# Substitutions in a nanobody directed at the transcription elongation factor GreAB

The surface covered by the binder consisted mainly of β-strands and neighbouring loops of the transcription elongation factor GreAB from Burkholderiales, and it mixed charged and nonpolar side chains. All structures and binding effects described here were computed rather than measured, and may be mistaken.

Target sequence: MSTDPSGERLLTELDHVRLNRLLGRHHQPDLDEVLAQTAVVASHEVTADTVTMNSRVEVSELASGRRQILTLCYPQDADPAQARISVLSPAGAALIGRRAGSLVTWQQPGGQVARVHLLRILFQPEASGDYLA

Starting nanobody: EVQLVESGGGTVQPGGSLRLSCEVSGTIYYITYMGWDRQAPGKQRELVATIVADGSTGYADSVKGRFAISRDKDKNTVYLEMNNLKPEDTAVYYCDVSAILRGRGKYANSWGQGTQVTVSS

Folding the sequences together gives this model.
């Protein structure tokens, strides 16, 4: 099994299985492409700078420098008021499996393109030893 | 751990220039992000400039066209060139770094002690 951390996306086996199950009932073509092209590793092998499911990350907009903290989650746990974004959203699909230190882009609902720096991982379940989140 | 040493602050007149430096040391395997924040008295800390691992940069609206961030990969040093300084740029400037550490591969976030920049007329 490939453990190449230099790939554009890296998913844990658990996230890969759960996301495939999710996409069996939802349509999200960007996330379909991610799952088709991604490297997959065991949860204890994922690098600490990788966005995994339930990770909390900090991003900044390239145009303004405005900072934002986001938690990437499954749709049932989404709560925009608390910046918990669904992995099915354009932003969530663009962030999953990306590494800190990347430029991440996605198309917003209205056609505008968001461009952010993925600055840091504030919390990653796997780095804290939580492989069941 | 990661240690940060900021330098280059001081007092200048409006329109002047300063260059801030931040030397990063420690058991670093890979730096993912370097940047500068600032905090003026009575205000919230704000992001000033970012440079990420792929070399791309970002700036706050208030400093675009006047400030430039760069890094020296050989020295693990980030710089902030500040030109056409204005009284509203007066603040403590903090170096802000995120990295993967050697050994256990832990993700570390570090901020410096800060360097004062004062723009007085």
């Amino acid at each position: 099994m490939s453990t190449d951390p230099s790939g554009e996306r890296l998913l844990t086996e658990l996230d890969h299985v759960r996301l495939n199950r999710l996409l069996g009932r939802h349509h999200q073509p960007d996330l379909d492409e991610v799952l088709a092209q991604t490297a997959v590793v065991a949860s204890h092998e994922v690098t600490a700078d990788t966005v995994t499911m339930n990770s909390r990350v900090e991003v900044s907009e390239l145009a303004s420098g405005r900072r934002q903290i986001l938690t990437l989650c499954y749709p049932q746990d989404a709560d925009p008021a608390q910046a918990r974004i669904s992995v099915l959203s354009p932003a969530g699909a663009a962030l999953i499996g990306r590494r800190a230190g990347s430029l991440v882009t996605w198309q917003q609902p209205g056609g505008q393109v968001a461009r952010v720096h993925l600055l840091r991982i504030l919390f990653q379940p796997e780095a804290s030893g939580d492989y069941l989140a | 751990e990661v240690q940060l040493v900021e330098s280059g602050g001081g007092t200048v007149q409006p329109g002047g220039s300063l260059r801030l430096s931040c030397e990063v040391s420690g058991t670093i395997y890979y730096i993912t992000y370097m940047g500068w924040d600032r905090q003026a008295p009575g205000k919230q800390r704000e992001l000033v400039a970012t440079i990420v691992a792929d070399g791309s940069t970002g700036y706050a609206d208030s400093v675009k066209g006047r400030f430039a961030i760069s890094r020296d990969k050989d020295k693990n040093t980030v710089y902030l060139e500040m030109n056409n300084l204005k009284p509203e740029d007066t603040a403590v400037y903090y170096c802000d770094v995120s990295a993967i550490l050697r050994g256990r591969g832990k993700y570390a976030n570090s901020w410096g002690q800060g360097t004062q920049v004062t723009v007085s007329s």

Residues are numbered sequentially along each chain, not by an antibody scheme. Every substitution was made in the binder, and each candidate was compared with its parent, the best design up to that point.

## 1. T50Q and D54L

In CDR2, Thr50 hydrogen-bonded to the target's His117 and rested against its Leu119, while Asp54 grazed target residues 101 to 103. Adding T50Q and D54L was predicted to make binding much weaker. No reliable pose emerged. Glutamine may have been too long for threonine's place, although the substitutions could not be separated.

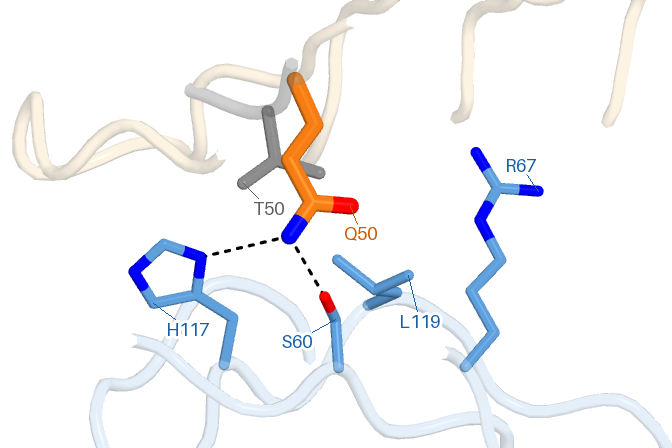
T50Q near the target's His117 and Leu119, with the old side chain in gray, the new one in orange and target residues in blue. These views use one predicted model apiece and draw its polar contacts as dashes; the text follows the consensus of the predictions, so the two can differ.

## 2. A53K and Y107L

A53K altered a CDR2 residue whose backbone bonded to that of the target's Gly101. Y107L replaced a CDR3 ring lying against the target's Ala48, Asp49, Ala100 and Arg120. The modelled interface was likely worse than the parent's, and its geometry was uncertain. Leucine perhaps covered too little of that broad patch, but the lysine may also have interfered.

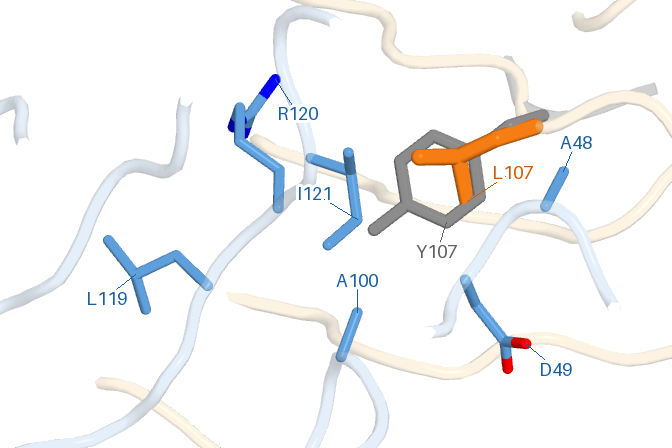
Y107L with the target's Ala48, Asp49, Ala100 and Arg120.

## 3. T32V, Y107I and N109V

Thr32 in CDR1 touched the target's Ala100, Tyr107 lay on the patch just described, and Asn109 in CDR3 brushed the target's Arg120 and Ile121. With T32V, Y107I and N109V made, the binder was expected to bind far worse. It could not be placed dependably, leaving the loss of the aromatic ring as only one possible cause.

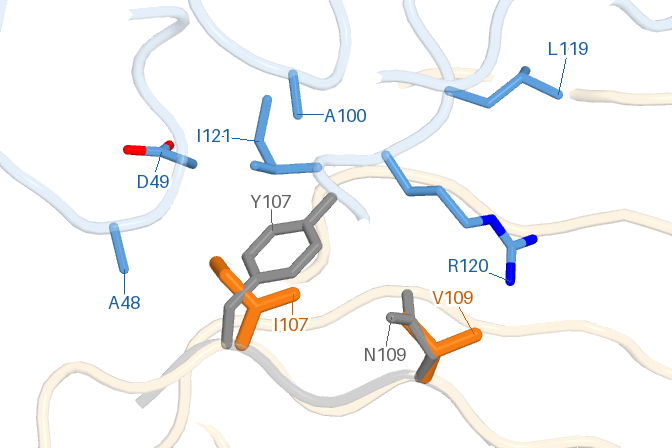
Y107I and N109V laid onto the parent's pose, near the target's Asp49, Arg120 and Ile121.

## 4. Y33D, T50L and N109M

This candidate combined Y33D, T50L and N109M. Tyr33 in CDR1 had leaned on the target's Leu119 and Arg120, Thr50 had bonded to its His117, and Asn109 had made only marginal contact. Predicted binding dropped sharply, with no settled pose. A charge beside the target's leucine and the loss of threonine's hydroxyl were both plausible costs.

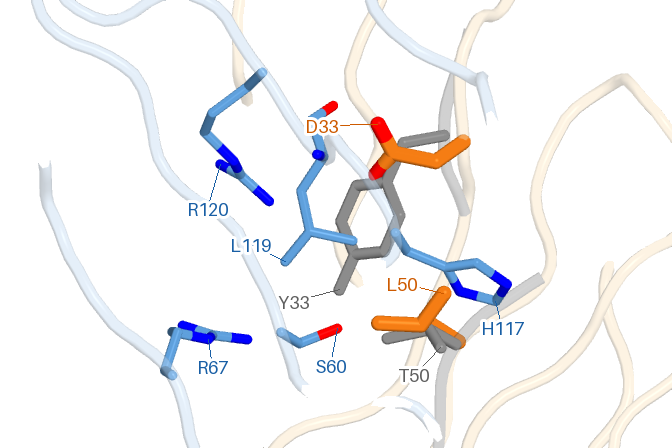
T50L and Y33D laid onto the parent's pose, near the target's His117, Leu119 and Arg120.

## 5. Y59H and I100Y

Tyr59 in CDR2 shared a backbone hydrogen bond with the target's Gly65, and Ile100 in CDR3 touched its Asp49. With Y59H and I100Y, the binder appeared in the model to bind less tightly. No trustworthy pose was found, and the earlier contacts did not explain the decline.

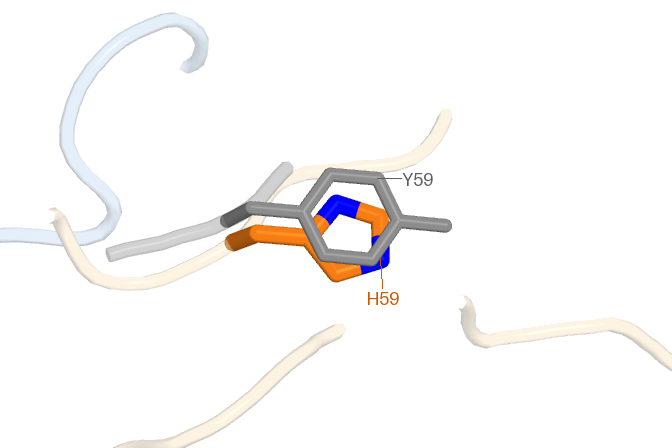
Y59H, with no target residue close enough to be drawn.

## 6. T32E and S56R

Thr32 lay against the target's Ala100, and Ser56 in CDR2 hydrogen-bonded to its His117. When T32E and S56R were introduced, computed binding weakened greatly. The arrangement of the complex was unresolved. Both substitutions put long, charged side chains where short ones had sat, so either might have crowded the interface.

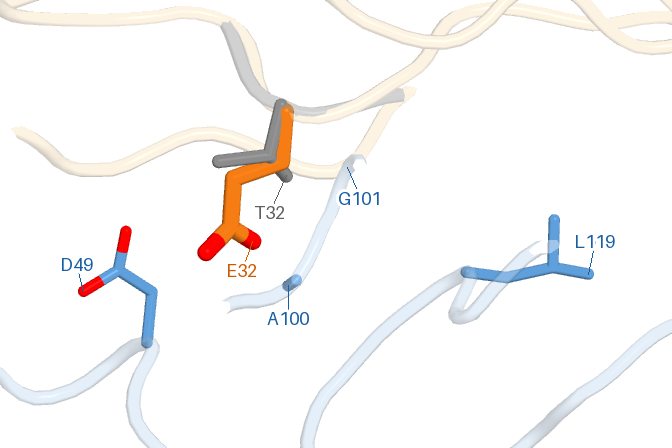
T32E laid onto the parent's pose, near the target's Asp49, Ala100 and Gly101.

## 7. T32G

T32G removed the side chain that touched the target's Ala100. This was predicted to make binding much tighter, and the candidate became the parent. Gly32 only skimmed the target's Ala100 and Gly101, but Ser98 in CDR3 gained a hydrogen bond to the backbone of the target's Leu119. The extra room or backbone freedom probably let the loops settle more favorably, consistent with the poor showing of candidates carrying valine or glutamate here.

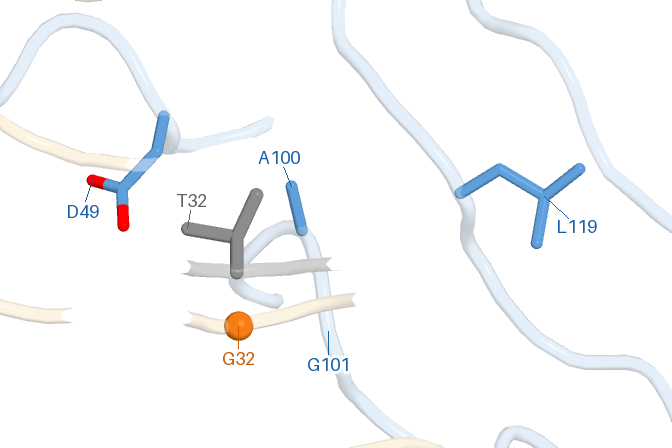
T32G beside the target's Ala100, Gly101 and Leu119.

## 8. Y33H and T50Q

Y33H and T50Q changed residues that both rested on the target's Leu119, Thr50 also bonding to its His117. The predicted interface was likely far worse than the parent's, and no credible pose resulted. A smaller, more polar ring may have suited the leucine poorly, and Gln50 again came under suspicion without being isolated.

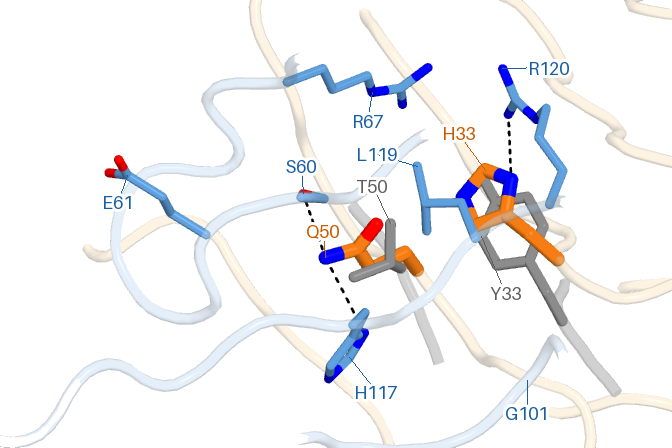
T50Q and Y33H near the target's His117, Leu119 and Arg120.

## 9. I51V, G58K and N109P

In CDR2, Ile51 and Gly58 lightly touched the target's His117, Gly58 also reaching its Leu62. Asn109 by now lay against the target's Arg120 and hydrogen-bonded to it. Once I51V, G58K and N109P were made, the binder was expected to bind far worse. Its position was indeterminate. Proline could have distorted CDR3, or lysine could have overfilled glycine's space.

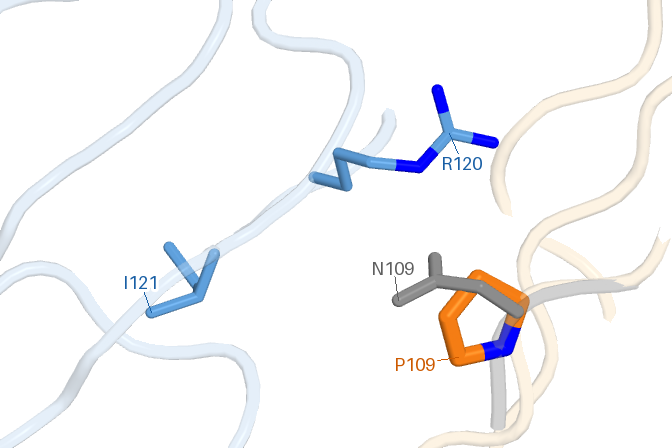
N109P laid onto the parent's pose, beside the target's Arg120 and Ile121.

## 10. G105W

G105W was tried at a CDR3 position in glancing contact with the target's Ala48. Predicted binding held about steady, and the parent was retained. Tryptophan made the same faint contact, suggesting that this position offered room but little surface to bury.

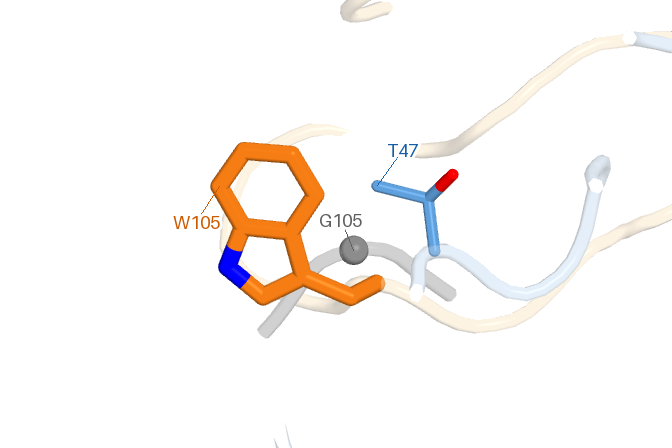
G105W near the target's Thr47.

## 11. Y30R, G32I and N109D

Tyr30 in CDR1 rested on the target's Arg99, Gly32 skimmed its Ala100 and Gly101, and Asn109 bonded to its Arg120. With Y30R, G32I and N109D, the modelled binder appeared to bind much less tightly. No dependable pose was obtained. Renewed bulk at position 32 was the likeliest cause, given the isolated effect of glycine there.

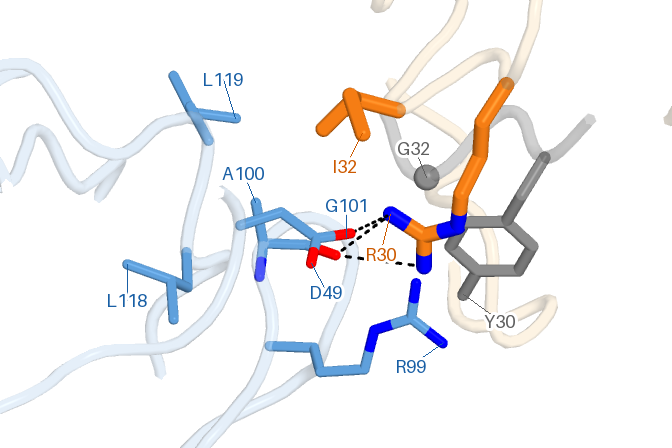
Y30R and G32I near the target's Asp49, Arg99 and Ala100.

## 12. V52I

Val52 in CDR2 sat against the target's Gly101 and His117. When V52I was introduced, predicted binding weakened. Isoleucine additionally reached the target's Ser102 and Leu103, but the backbone bond between the binder's Ala53 and the target's Gly101 disappeared. In this parent, the added packing apparently did not repay that loss.

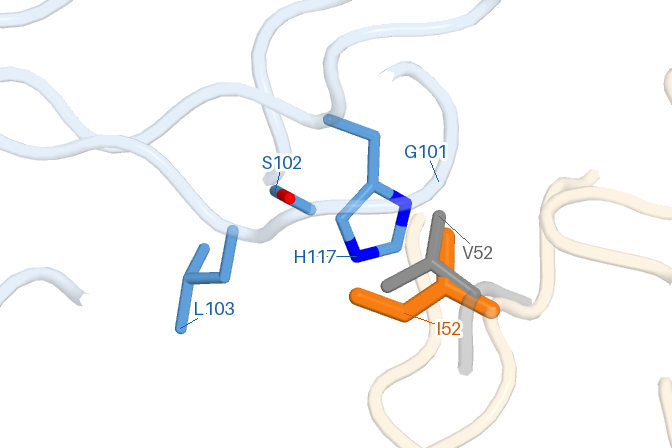
V52I with the target's Gly101, Ser102, Leu103 and His117.

## 13. Y33F, D54G and N109D

In the parent, Tyr33 touched the target's Leu119, Asp54 its Pro5, and Asn109 its Arg120. Adding Y33F, D54G and N109D was computed to make binding much weaker. Phe33 kept its contact, Asp109 formed a salt bridge with the target's Arg120, and Ser56 settled against its His117. However, Gly54 had no stable partner, the binder's Thr50 and Asp61 lost packing, and the Ala53 backbone bond broke. Glycine may have loosened CDR2, outweighing the new charge pair.

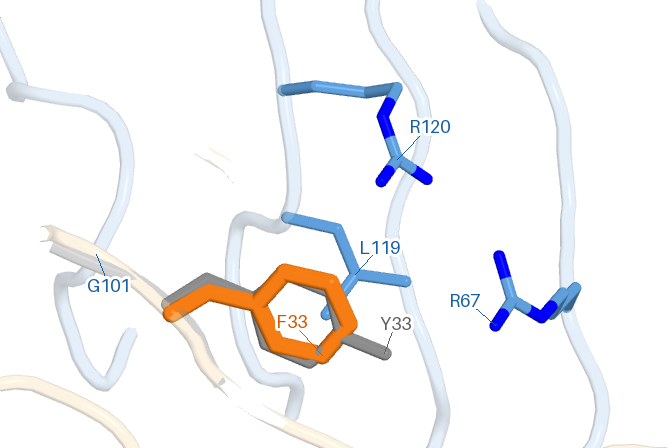
Y33F with the target's Arg67, Leu119 and Arg120.

## 14. Y30G and G32T

Y30G removed the ring on the target's Arg99, and G32T restored threonine where glycine had skimmed its Ala100. The interface was predicted to be far worse than the parent's. Gly30 made no lasting contact, Thr32 again pressed on the target's Ala100, and the binder's Ser98 and Tyr59 lost their bonds to the target's backbone. The Ser98 bond thus seemed tied to glycine at position 32, though Y30G may have added to the decline.

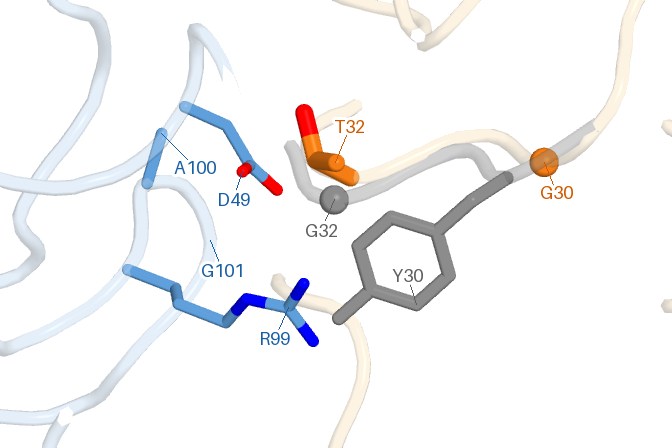
G32T and Y30G near the target's Arg99, Ala100 and Gly101.

## 15. Y107F

Tyr107 covered the target's Ala48, Asp49, Ala100, Arg120 and Ile121, and hydrogen-bonded to the backbone of the last. Once Y107F was made, the binder was expected to bind far worse. Phenylalanine lost that bond and the packing on the target's Ala48 and Ile121, while the binder's Thr50 slipped off the target's Leu119. The hydroxyl probably anchored the ring, a role that neither leucine nor isoleucine could have filled.

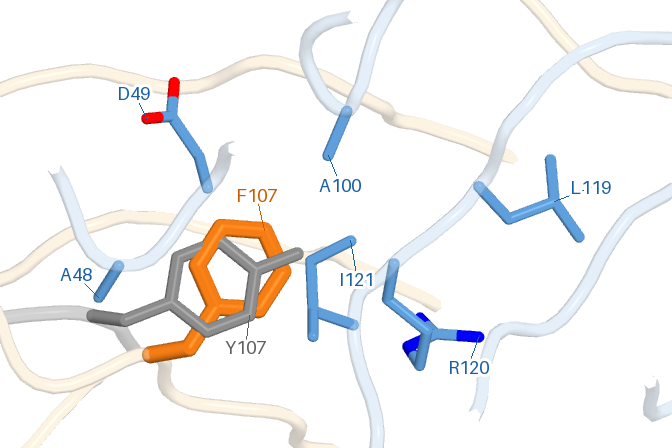
Y107F with the target's Ala48, Asp49, Arg120 and Ile121.

## 16. S98N

S98N was tried at the residue bonded to the backbone of the target's Leu119. Predicted binding dropped steeply. Asparagine preserved that bond, but the binder's Ala53 lost its link to the target's Gly101. The larger side chain may have shifted the binder in a space better suited to serine.

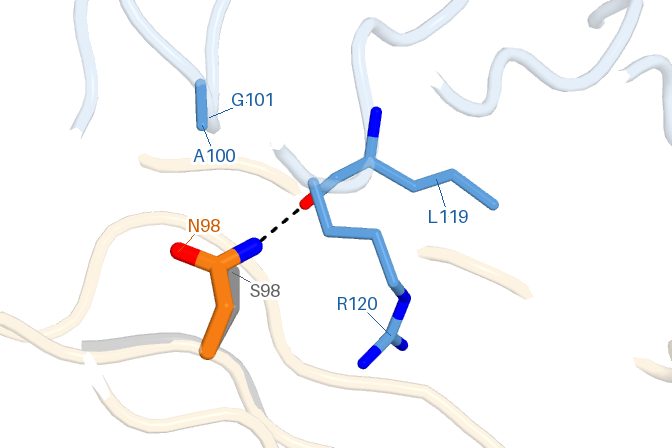
S98N near the target's Gly101, Leu119 and Arg120.

## 17. Y30R and I100L

Tyr30 lay on the target's Arg99, and Ile100 on its Asp49. With Y30R and I100L, the binder appeared in the model to bind more tightly, and this candidate became the parent. Arg30 stayed against the target's Arg99 despite their like charges, while Leu100 spread across its Thr47, Ala48 and Asp49. The binder's Ser98 gained packing on the target's Arg120, and its Arg104 bonded to the backbone of the target's His44, although its Asp61 lost packing. A better-seated CDR3 was a plausible explanation, but neither substitution could be credited alone.

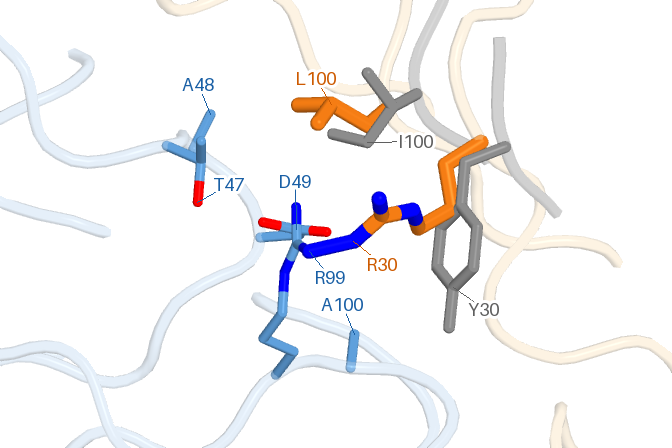
Y30R and I100L with the target's Thr47, Ala48, Asp49 and Arg99.

## 18. Y33F, V52I and K106Y

Tyr33 rested on the target's Leu119 and Arg120, Val52 on its Gly101, Ser102 and His117, and Lys106 in CDR3 grazed its Ala48. When Y33F, V52I and K106Y were introduced, predicted binding improved, and the substitutions were kept. Phe33 retained the ring's contacts, and Ile52 reached the target's Leu103. Tyr106 covered the target's Ala48, Asp49 and Ile121 and bonded to the Ile121 backbone, much as Tyr107 had done.

The binder's Tyr59 and Ala108 gained hydrogen bonds to the target's Leu62 and Arg120, respectively, and its Asp61 regained packing. Its Ala53 bond was lost, as was some packing by Thr50 and Leu100. Because V52I alone had been unfavorable in an earlier parent, Tyr106 was a plausible source of the gain, but it was never isolated.

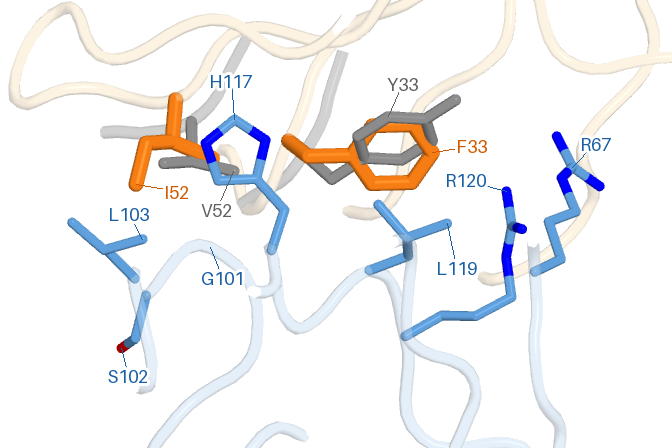
V52I and Y33F with the target's Leu103, His117, Leu119 and Arg120.

## The resulting design and the preferences of the target

The best design carried Y30R, T32G, Y33F, V52I, I100L and K106Y. It was predicted to bind far better than the starting nanobody, through a confidently modelled interface.

Final sequence: EVQLVESGGGTVQPGGSLRLSCEVSGTIYRIGFMGWDRQAPGKQRELVATIIADGSTGYADSVKGRFAISRDKDKNTVYLEMNNLKPEDTAVYYCDVSALLRGRGYYANSWGQGTQVTVSS

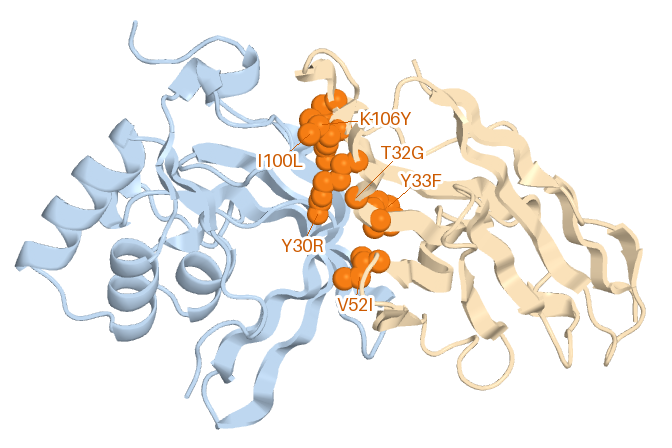
The final complex, with the target in pale blue, the binder in pale orange and the side chains that differ from the start as orange spheres.

The predictions favored a binder built around the target's strand from His117 to Ile121. Small hydroxyl residues suited binder positions 50 and 56, against the target's His117, and position 98, against its Leu119 backbone. Position 33 favored tyrosine or phenylalanine over the target's Leu119 and Arg120, and position 32 favored glycine. The target's Ile121 backbone called for a CDR3 tyrosine, first at position 107 and finally at 106.

The binder's Asp37 and Asp96, never varied, formed salt bridges with the target's Arg67, and Asp96 also with its Arg120. Binder positions 59, 61 and 64 held the backbone of the target's segment from Leu62 to Gly65. Leucine at position 100 and arginine at 30 were favored together, Arg30 finally pairing with the target's Asp49, whereas the value of isoleucine at 52 remained uncertain.

The predictions most clearly disfavored a side chain at position 32, enlargement of Ser98 and removal of the anchoring tyrosine hydroxyl. Larger residues at 50 and 56 and replacements of Asp54 or Asn109 also fared poorly, though only in combinations. Added packing or a new salt bridge was not sufficient in itself, and had to be weighed against the contacts lost elsewhere.